# Tuning an antibody Fv against a Pasteurella TonB C-terminal domain-containing protein

Target sequence (possibly one domain of the full protein): MKPLKLLFCLLLTSCTIKETAYSPIKDNHSPPIYSGCEQYGKEQLKRCFQTKISQHIYKYSDTLKSYASDKEEPIKITVFFNIEKTGIVKITSVKPEIMKQDIVDILKRLPPIKPAMNNNKPVTAEFRLPIRIQFSK

Starting Fv, heavy chain (HC) and light chain (LC): VH: EVQLVESGGGLVQPDGSLRLSCAVSGYTKKDGNALNWIRQAPGKGLEWVASVGYGGSIHYNPSVKGRITISRDDSKNTFYLQMNSLRAEDTAVYYCARENLKIRPRPFDVWGQGTLVTVSS VL: DIQLTQSPSSLSASVGDRVTITCRASQSITFGGVSFLNWYQQKPGKAPKLLIYAADKLQSGVPSRFSGSGSGTDFTLTISSLQPEDFATYYCQQSYYTPRTFGQGTKVEIK

Folding the sequences together gives this model.
Amino acid sequence: MKPLKLLFCLLLTSCTIKETAYSPIKDNHSPPIYSGCEQYGKEQLKRCFQTKISQHIYKYSDTLKSYASDKEEPIKITVFFNIEKTGIVKITSVKPEIMKQDIVDILKRLPPIKPAMNNNKPVTAEFRLPIRIQFSK
Amino acid sequence: EVQLVESGGGLVQPDGSLRLSCAVSGYTKKDGNALNWIRQAPGKGLEWVASVGYGGSIHYNPSVKGRITISRDDSKNTFYLQMNSLRAEDTAVYYCARENLKIRPRPFDVWGQGTLVTVSS
Amino acid sequence: DIQLTQSPSSLSASVGDRVTITCRASQSITFGGVSFLNWYQQKPGKAPKLLIYAADKLQSGVPSRFSGSGSGTDFTLTISSLQPEDFATYYCQQSYYTPRTFGQGTKVEIK
Repeated sequence: MKPLKLLFCLLLTSCTIKETAYSPIKDNHSPPIYSGCEQYGKEQLKRCFQTKISQHIYKYSDTLKSYASDKEEPIKITVFFNIEKTGIVKITSVKPEIMKQDIVDILKRLPPIKPAMNNNKPVTAEFRLPIRIQFSK
Repeated sequence: EVQLVESGGGLVQPDGSLRLSCAVSGYTKKDGNALNWIRQAPGKGLEWVASVGYGGSIHYNPSVKGRITISRDDSKNTFYLQMNSLRAEDTAVYYCARENLKIRPRPFDVWGQGTLVTVSS
Repeated sequence: DIQLTQSPSSLSASVGDRVTITCRASQSITFGGVSFLNWYQQKPGKAPKLLIYAADKLQSGVPSRFSGSGSGTDFTLTISSLQPEDFATYYCQQSYYTPRTFGQGTKVEIK
């Protein structure tokens, strides 16, 4: 089995593909835009979005202290959610389930989010966000 | 000392409306508390009705969904329970209670004395 | 929804008696080593009062004759030496899921 080598070909340019099949990446897709991230390019927008969501959850995480172990182990949460094409945040699941209502309550406090875009049209974006929270004392 | 005082109960006809109030006094950080309404029909047990959670999220018991609305006035530190389309089975003493979100396991650690709602046919 | 079943529904006892009330949950209400089970006392015409939280922790100001135990699905409230002011109805309550639910109550009456 030979390794695949990818050759970049733009859809609007003529090129010859020889050894490696390489699909052009659809480059008009943008991630959701959190308030305060507007100036960043595509990769930085994604990072900015993930950072802002995590910071929001940490900011309002005081109610999660009731799940913390006395052994000072971190609380590990995985949040599955969509940013709908309307910009509405919709929680699809939370692991562990006991914390779902707390996470729903926290995410309802989000400021407006601009939806993900594909070819200048809003689309639903799906997210898996692992979160680790360490409470001291 | 945190205190809760319910008011607004009384006699109401079926399909009528009534608004209950829960006045909160004493030092309370909203971020670590949730307000709950619990009711008790005459001679019966306790039933959770609704809550205003952390950040203002609202949750209802399915048995009352669509007929009951919870709200608050932060300037008066008061919570409201608007009850519509009342039925005989809504006859009960209505309590407000603080859910302490910073204590495992989030007990109802402060209660008001209750207000009676009677729905007469 | 999580159902809580108390046993017995009522009992008669004398001052000085040891009283035991059980609460069984329809599914486990223990997470991370913490049981999301609370006990309340209610006297006629009065609001409920928190006695025990997290199955076994005594609320401030509650006499030490009250104790709780259990985990998972099975929980017990014990009054080691019943006093005249302890004749009341006792409720267990789960705070694991929404909706919050209560047991049907246990009425402790004077014999």

The site is largely helical. One stretch covers D62 to Y67 and leads into a loop at A68 to D70. Another follows P96 and presents the hydrophobic I98 and M99, then the polar Q101, D102, D105 and R109. In the starting design, HC CDR-H3 lies along the first stretch and reaches across to D102, HC CDR-H2 meets Q101, D105 and R109, and LC aromatics gather around Y67 and I98.

Binder residues carry an HC or LC prefix and are numbered sequentially along each chain, not by an antibody scheme; unprefixed residues are the target's. Every structure and outcome here is computed, and none is measured. Each variant is built on the best design so far, the incumbent, and compared with it.

## 1. HC R104I and LC F36Y

The modelled interface deteriorates, and the starting design stays the incumbent. HC R104 in CDR-H3 lies against S66, hydrogen bonds to the A68 backbone and forms a salt bridge with D70. Isoleucine offers neither polar interaction, while tyrosine adds a hydroxyl where LC F36 in CDR-L1 meets Y67 and I98. The variant cannot be placed reliably on the target, so its contacts are unknown and either mutation could be responsible.

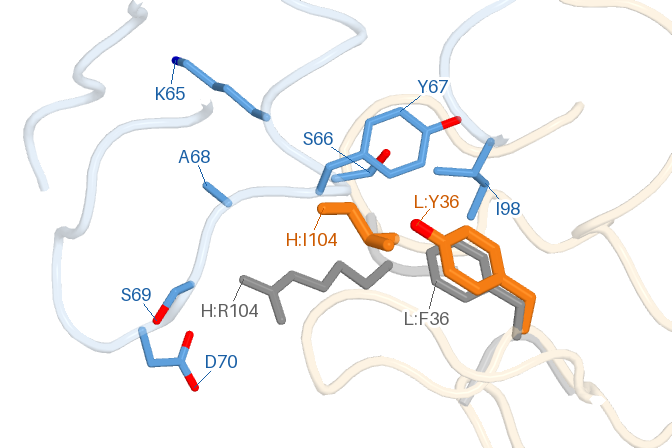
HC R104I and LC F36Y are overlaid on the incumbent's pose near S66, Y67, D70 and I98, with old side chains gray, new ones orange and target residues blue. Dashes in these pictures mark polar contacts in a single prediction; the text follows the consensus of the predictions, so the two can differ.

## 2. LC Y96D and LC Y97S

Here the modelled interface deteriorates, and the pair is dropped. Both CDR-L3 tyrosines rest on I98, and LC Y97 also touches E97. No dependable pose emerges for the variant. Plausibly, small polar side chains leave I98 poorly covered, and the aspartate brings a negative charge into the neighbourhood of E97.

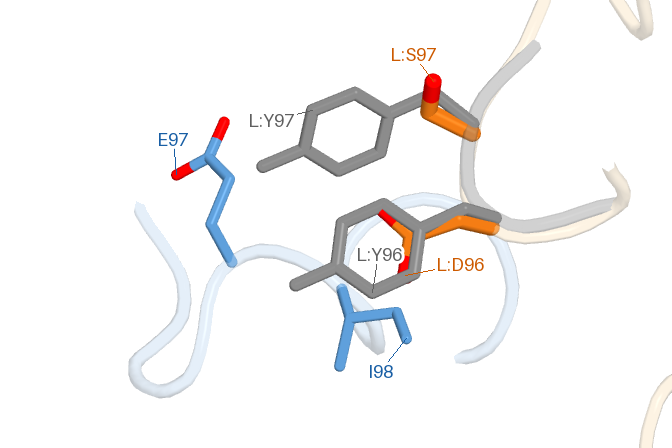
LC Y96D and LC Y97S are superimposed on the incumbent's pose beside E97 and I98.

## 3. HC R106T and LC Y97M

The result is a deterioration of the modelled interface, so neither mutation is kept. HC R106 in CDR-H3 ties the site together: it hydrogen bonds to S66 and the T63 backbone, lies against Y67 and pairs with D102. Threonine lacks both the reach and the charge for that job. With the binding mode uncertain, this is only a likely explanation, and methionine replacing the LC Y97 ring on E97 and I98 may also contribute.

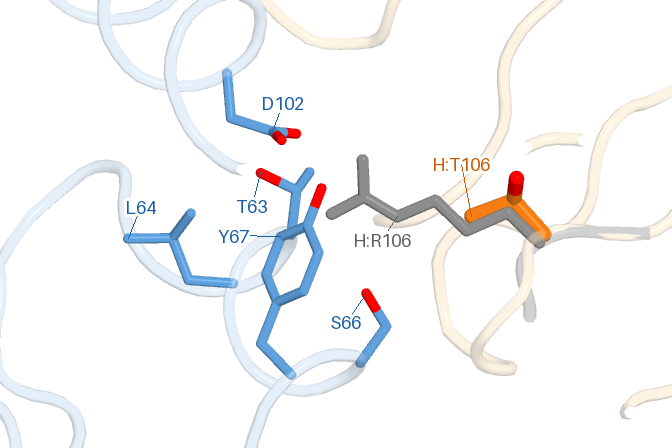
HC R106T is laid onto the incumbent's pose among T63, S66, Y67 and D102.

## 4. HC S57T and LC G32N

The modelled interface improves, making this variant the incumbent. LC position 32 in CDR-L1 has no lasting contact as glycine, but asparagine hydrogen bonds to the Y67 backbone and touches S69. An amide is a natural partner for exposed backbone at the end of a helix.

In CDR-H2, HC T57 stays against D105 without the serine's hydrogen bond, and the salt bridge from HC K102 to D62 also disappears. The asparagine offers the more obvious explanation for the gain, though the mutations are not tested apart.

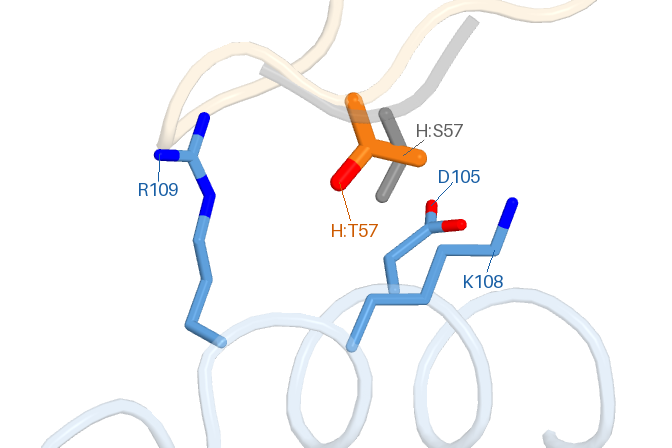
HC S57T is shown with D105, K108 and R109.

## 5. HC G55I, HC R106K and LC F36V

With these mutations the modelled interface deteriorates sharply, and the incumbent stands. There is no trustworthy pose to inspect. Lysine keeps the charge of HC R106, but not the flat guanidinium group that can donate hydrogen bonds in several directions. Valine shrinks the LC F36 surface facing Y67 and I98, and isoleucine adds bulk in CDR-H2 where HC G55 only grazes R109. The blame cannot be divided among them.

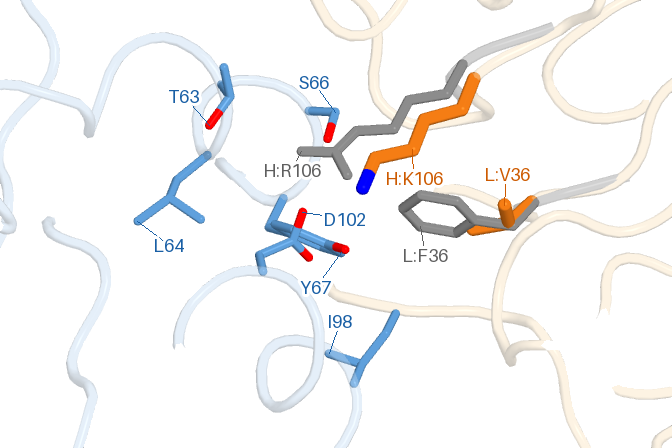
HC R106K and LC F36V are overlaid on the incumbent's pose near T63, S66, Y67, I98 and D102.

## 6. HC G53R and HC K102T

The modelled interface improves greatly, and both mutations go forward. HC G53 in CDR-H2 makes no regular contact, whereas arginine reaches D102 and D105 and forms salt bridges with them. These acids sit about a helical turn apart, a good arrangement for a long cationic side chain.

In CDR-H3, HC K102 is no longer engaging the target, and threonine settles against D62. Elsewhere, HC D31 gains a salt bridge with R109 and the HC L101 backbone hydrogen bonds to S66, while HC Y54 leaves T63. The arginine looks important, but the gain belongs to the pair.

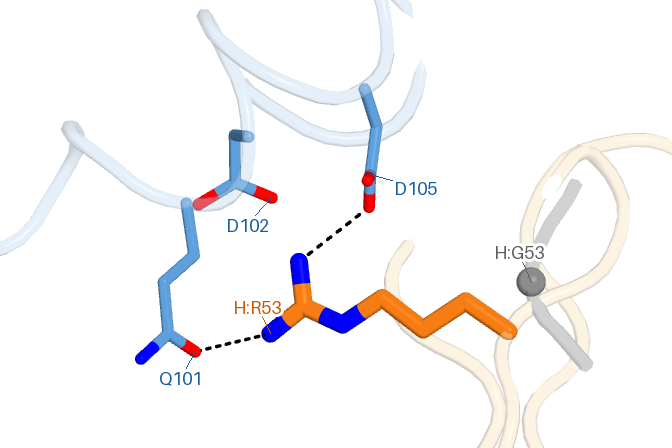
HC G53R is shown with Q101, D102 and D105.

## 7. HC T57E and LC N32K

This pair makes the modelled interface deteriorate and is discarded. In the current incumbent, HC T57 hydrogen bonds to D105. Glutamate loses that bond and puts a like charge beside the aspartate. LC K32 gives up the asparagine's bond to the Y67 backbone and merely brushes S69 and E73. Both changes look unfavourable, and a new contact between HC R104 and A68 evidently does not compensate.

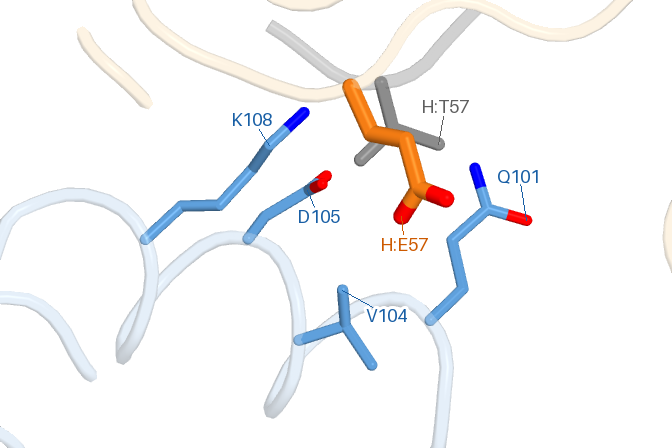
HC T57E is shown among Q101, V104, D105 and K108.

## 8. HC Y54R and LC F36L

The modelled interface deteriorates, leaving the incumbent in place. HC Y54 in CDR-H2 has no persistent contact at this stage, and the arginine variant gains a hydrogen bond from its backbone to R109. LC L36 still reaches I98 but loses Y67, suggesting that the aromatic ring spans this patch better.

CDR-H3 also loosens: HC L101 loses its backbone bond to S66, HC T102 leaves D62, and HC R106 no longer packs against S66. Either mutation might cause that shift.

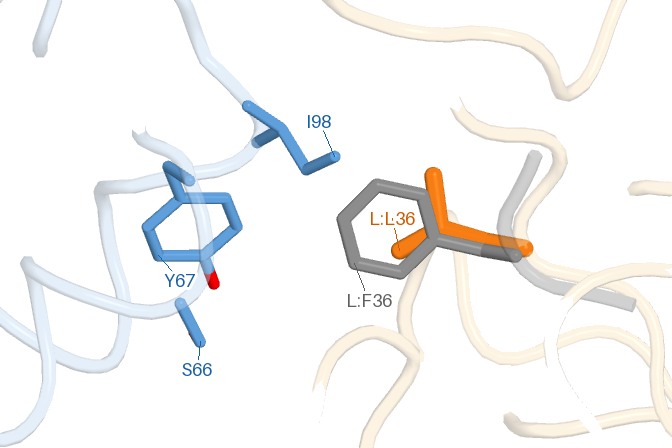
LC F36L is shown with S66, Y67 and I98.

## 9. HC G32Y and HC I103R

An improvement in the modelled interface makes this the new incumbent. HC G32 in CDR-H1 only skims T63, while tyrosine lies against D62 and hydrogen bonds to it. The ring supplies contact surface and the hydroxyl a donor suited to an acidic residue. HC position 103 in CDR-H3 makes just glancing contact with S66 as either isoleucine or arginine. The contacts therefore point to the tyrosine, although the added charge could matter too.

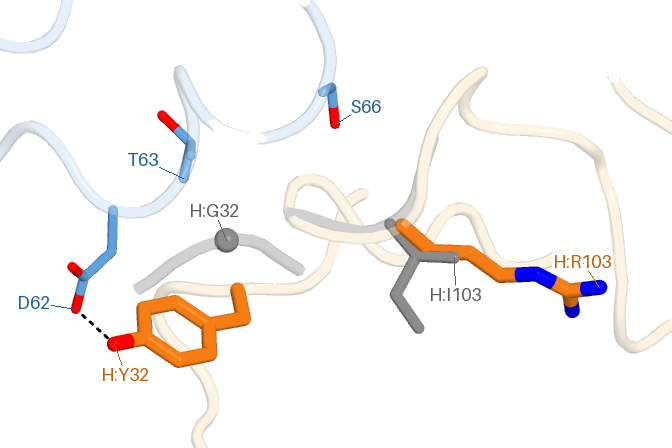
HC G32Y and HC I103R are shown near D62, T63 and S66.

## 10. HC G55V and LC Y97S

The modelled interface is essentially unchanged, so the incumbent is retained. Valine gives HC position 55 contact with D105 and R109 that glycine lacks, while serine removes the LC Y97 contact with I98. A gain may be cancelling a loss, or both effects may be small. LC Y97S is tolerated here, which casts more suspicion on LC Y96D, or the combined loss of rings, in variant 2.

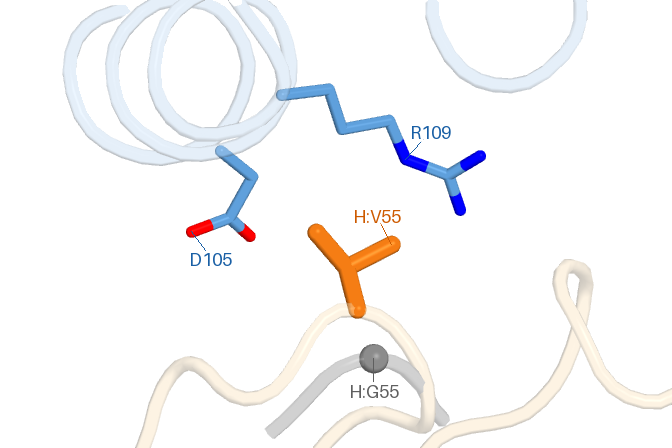
HC G55V is shown beside D105 and R109.

## 11. HC R106S and LC F31H

The modelled interface deteriorates severely, and the variant is set aside. Serine is too short to reproduce the HC R106 network with T63, S66, Y67 and D102. Histidine is smaller and more polar than LC F31, the CDR-L1 residue nestled against Y67, P96, I98 and M99. No credible pose is found, as with the earlier HC R106 replacements, though each of those also comes with other mutations.

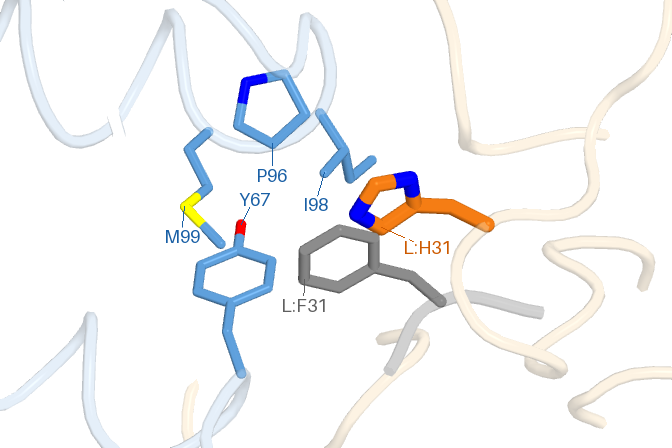
LC F31H is superimposed on the incumbent's pose against Y67, P96, I98 and M99.

## 12. HC D31N and HC R104S

The modelled interface holds roughly level, and neither mutation is adopted. HC N31 in CDR-H1 loses the salt bridge with R109. HC S104 gives up A68 and D70, but stays against S66 and hydrogen bonds to its backbone. Meanwhile HC Y32 picks up T63, and HC T57 bonds to K108.

Those salt bridges thus appear dispensable in this setting. Losing the D70 pairing may not, by itself, explain variant 1.

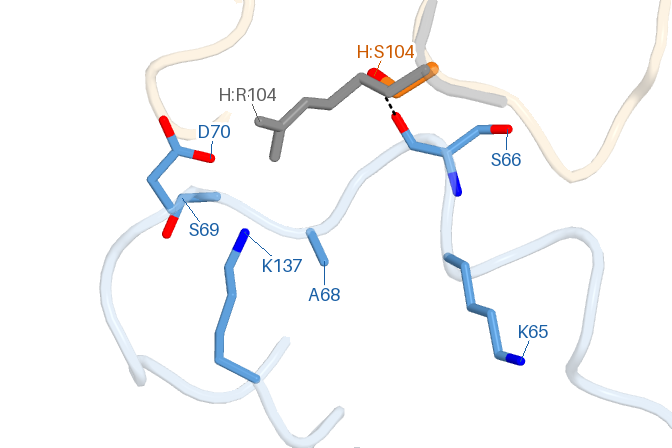
HC R104S is shown near S66, A68, S69 and D70.

## 13. HC R104K and LC F31M

Little changes in the modelled interface, and the incumbent continues. HC K104 preserves the S66 contact, the A68 backbone bond and the D70 salt bridge. LC M31 still covers Y67, P96 and I98 but misses M99, suggesting that a flexible hydrophobe can do much of the ring's work. LC N32 loses its bond to Y67, while LC K57 in CDR-L2 pairs with D70 and HC T57 engages Q101.

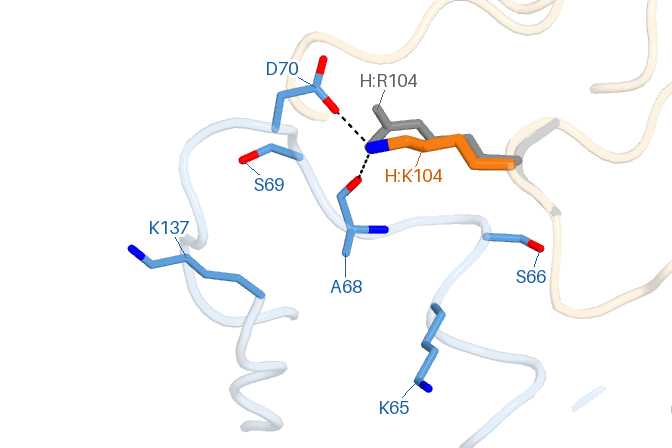
HC R104K is shown alongside S66, A68, S69 and D70.

## 14. HC H59S and LC T30S

The modelled interface neither improves nor deteriorates appreciably, so these mutations are left behind. HC S59 in CDR-H2 keeps the histidine's hydrogen bond to Q101 but not its packing, and HC T57 now rests against Q101, perhaps making up the difference. LC position 30 in CDR-L1 has no sustained target contact with either side chain.

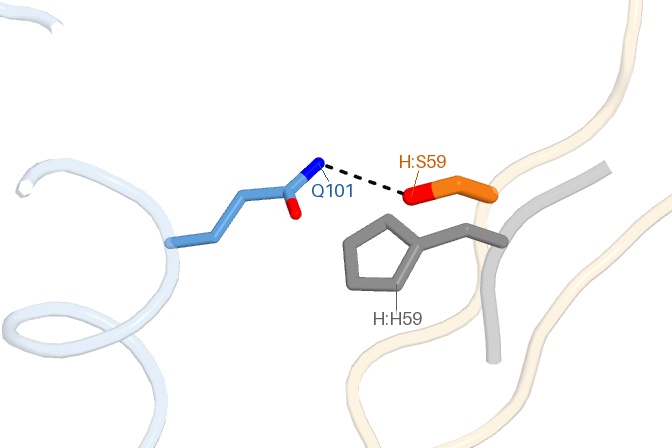
HC H59S is shown next to Q101.

## 15. HC L35H, HC G55V and HC I58K

The modelled interface improves, and this variant becomes the incumbent. HC V55 adds contact with D105, whereas HC position 35 in CDR-H1 and HC position 58 in CDR-H2 have no stable target contact before or after. HC Y32 and HC Y54 both gain T63, HC T57 hydrogen bonds to K108, and HC D31 loses its salt bridge with R109.

Since HC G55V brings no net gain in variant 10 alongside LC Y97S, it cannot simply take the credit. The other mutations may adjust the loops indirectly, but the contacts do not settle this.

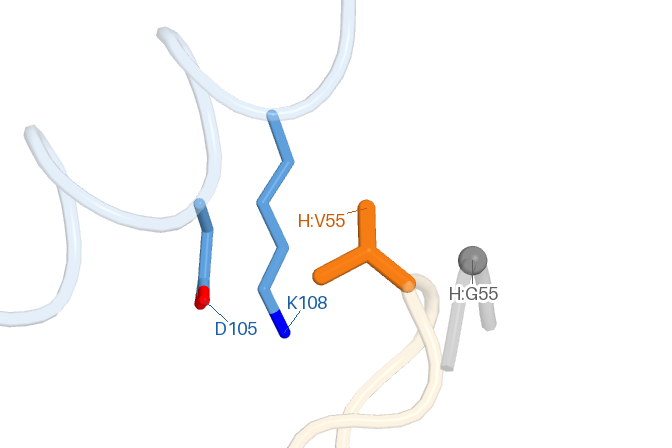
HC G55V is shown with D105 and K108.

## The best design and what the target wants

Variant 15 is the best overall, with a confidently modelled interface that is greatly improved over the start. It carries HC G32Y, HC L35H, HC G53R, HC G55V, HC S57T, HC I58K, HC K102T, HC I103R and LC G32N.

Final sequence: VH: EVQLVESGGGLVQPDGSLRLSCAVSGYTKKDYNAHNWIRQAPGKGLEWVASVRYVGTKHYNPSVKGRITISRDDSKNTFYLQMNSLRAEDTAVYYCARENLTRRPRPFDVWGQGTLVTVSS VL: DIQLTQSPSSLSASVGDRVTITCRASQSITFNGVSFLNWYQQKPGKAPKLLIYAADKLQSGVPSRFSGSGSGTDFTLTISSLQPEDFATYYCQQSYYTPRTFGQGTKVEIK

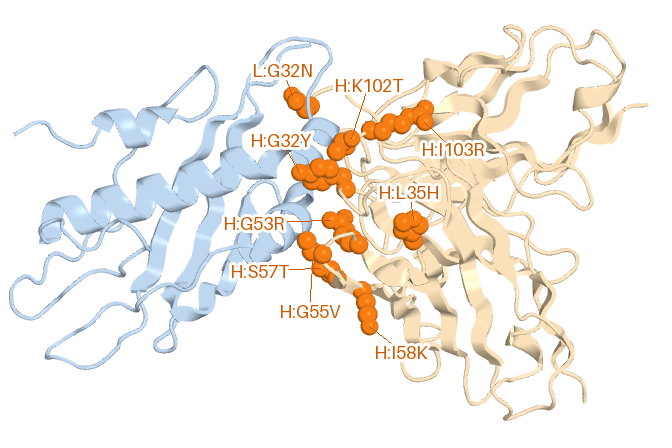
The whole final complex shows the target in pale blue and the binder in pale orange, with side chains that differ from the start as orange spheres.

The predictions favor arginine at the centre of the site: HC R106 linking T63, S66 and Y67 to D102, and HC R53 pairing with D102 and D105. They also favor hydrophobic cover over Y67, P96, I98 and M99, supplied by LC F31, LC F36 and LC Y96. Around this core, the preferred designs use tyrosine at HC 32 and threonine at HC 102 against D62 and T63, asparagine at LC 32 for the Y67 backbone, and valine at HC 55 and threonine at HC 57 beside D105.

There appears to be room for lysine or serine at HC 104, serine at HC 59 or LC 97, and methionine at LC 31. Because the mutations come in groups, all these single-position preferences are inferences. The predictions argue against replacing HC R106, even with lysine, changing LC F36, swapping both CDR-L3 tyrosines for small polar residues, or placing an acid next to D105.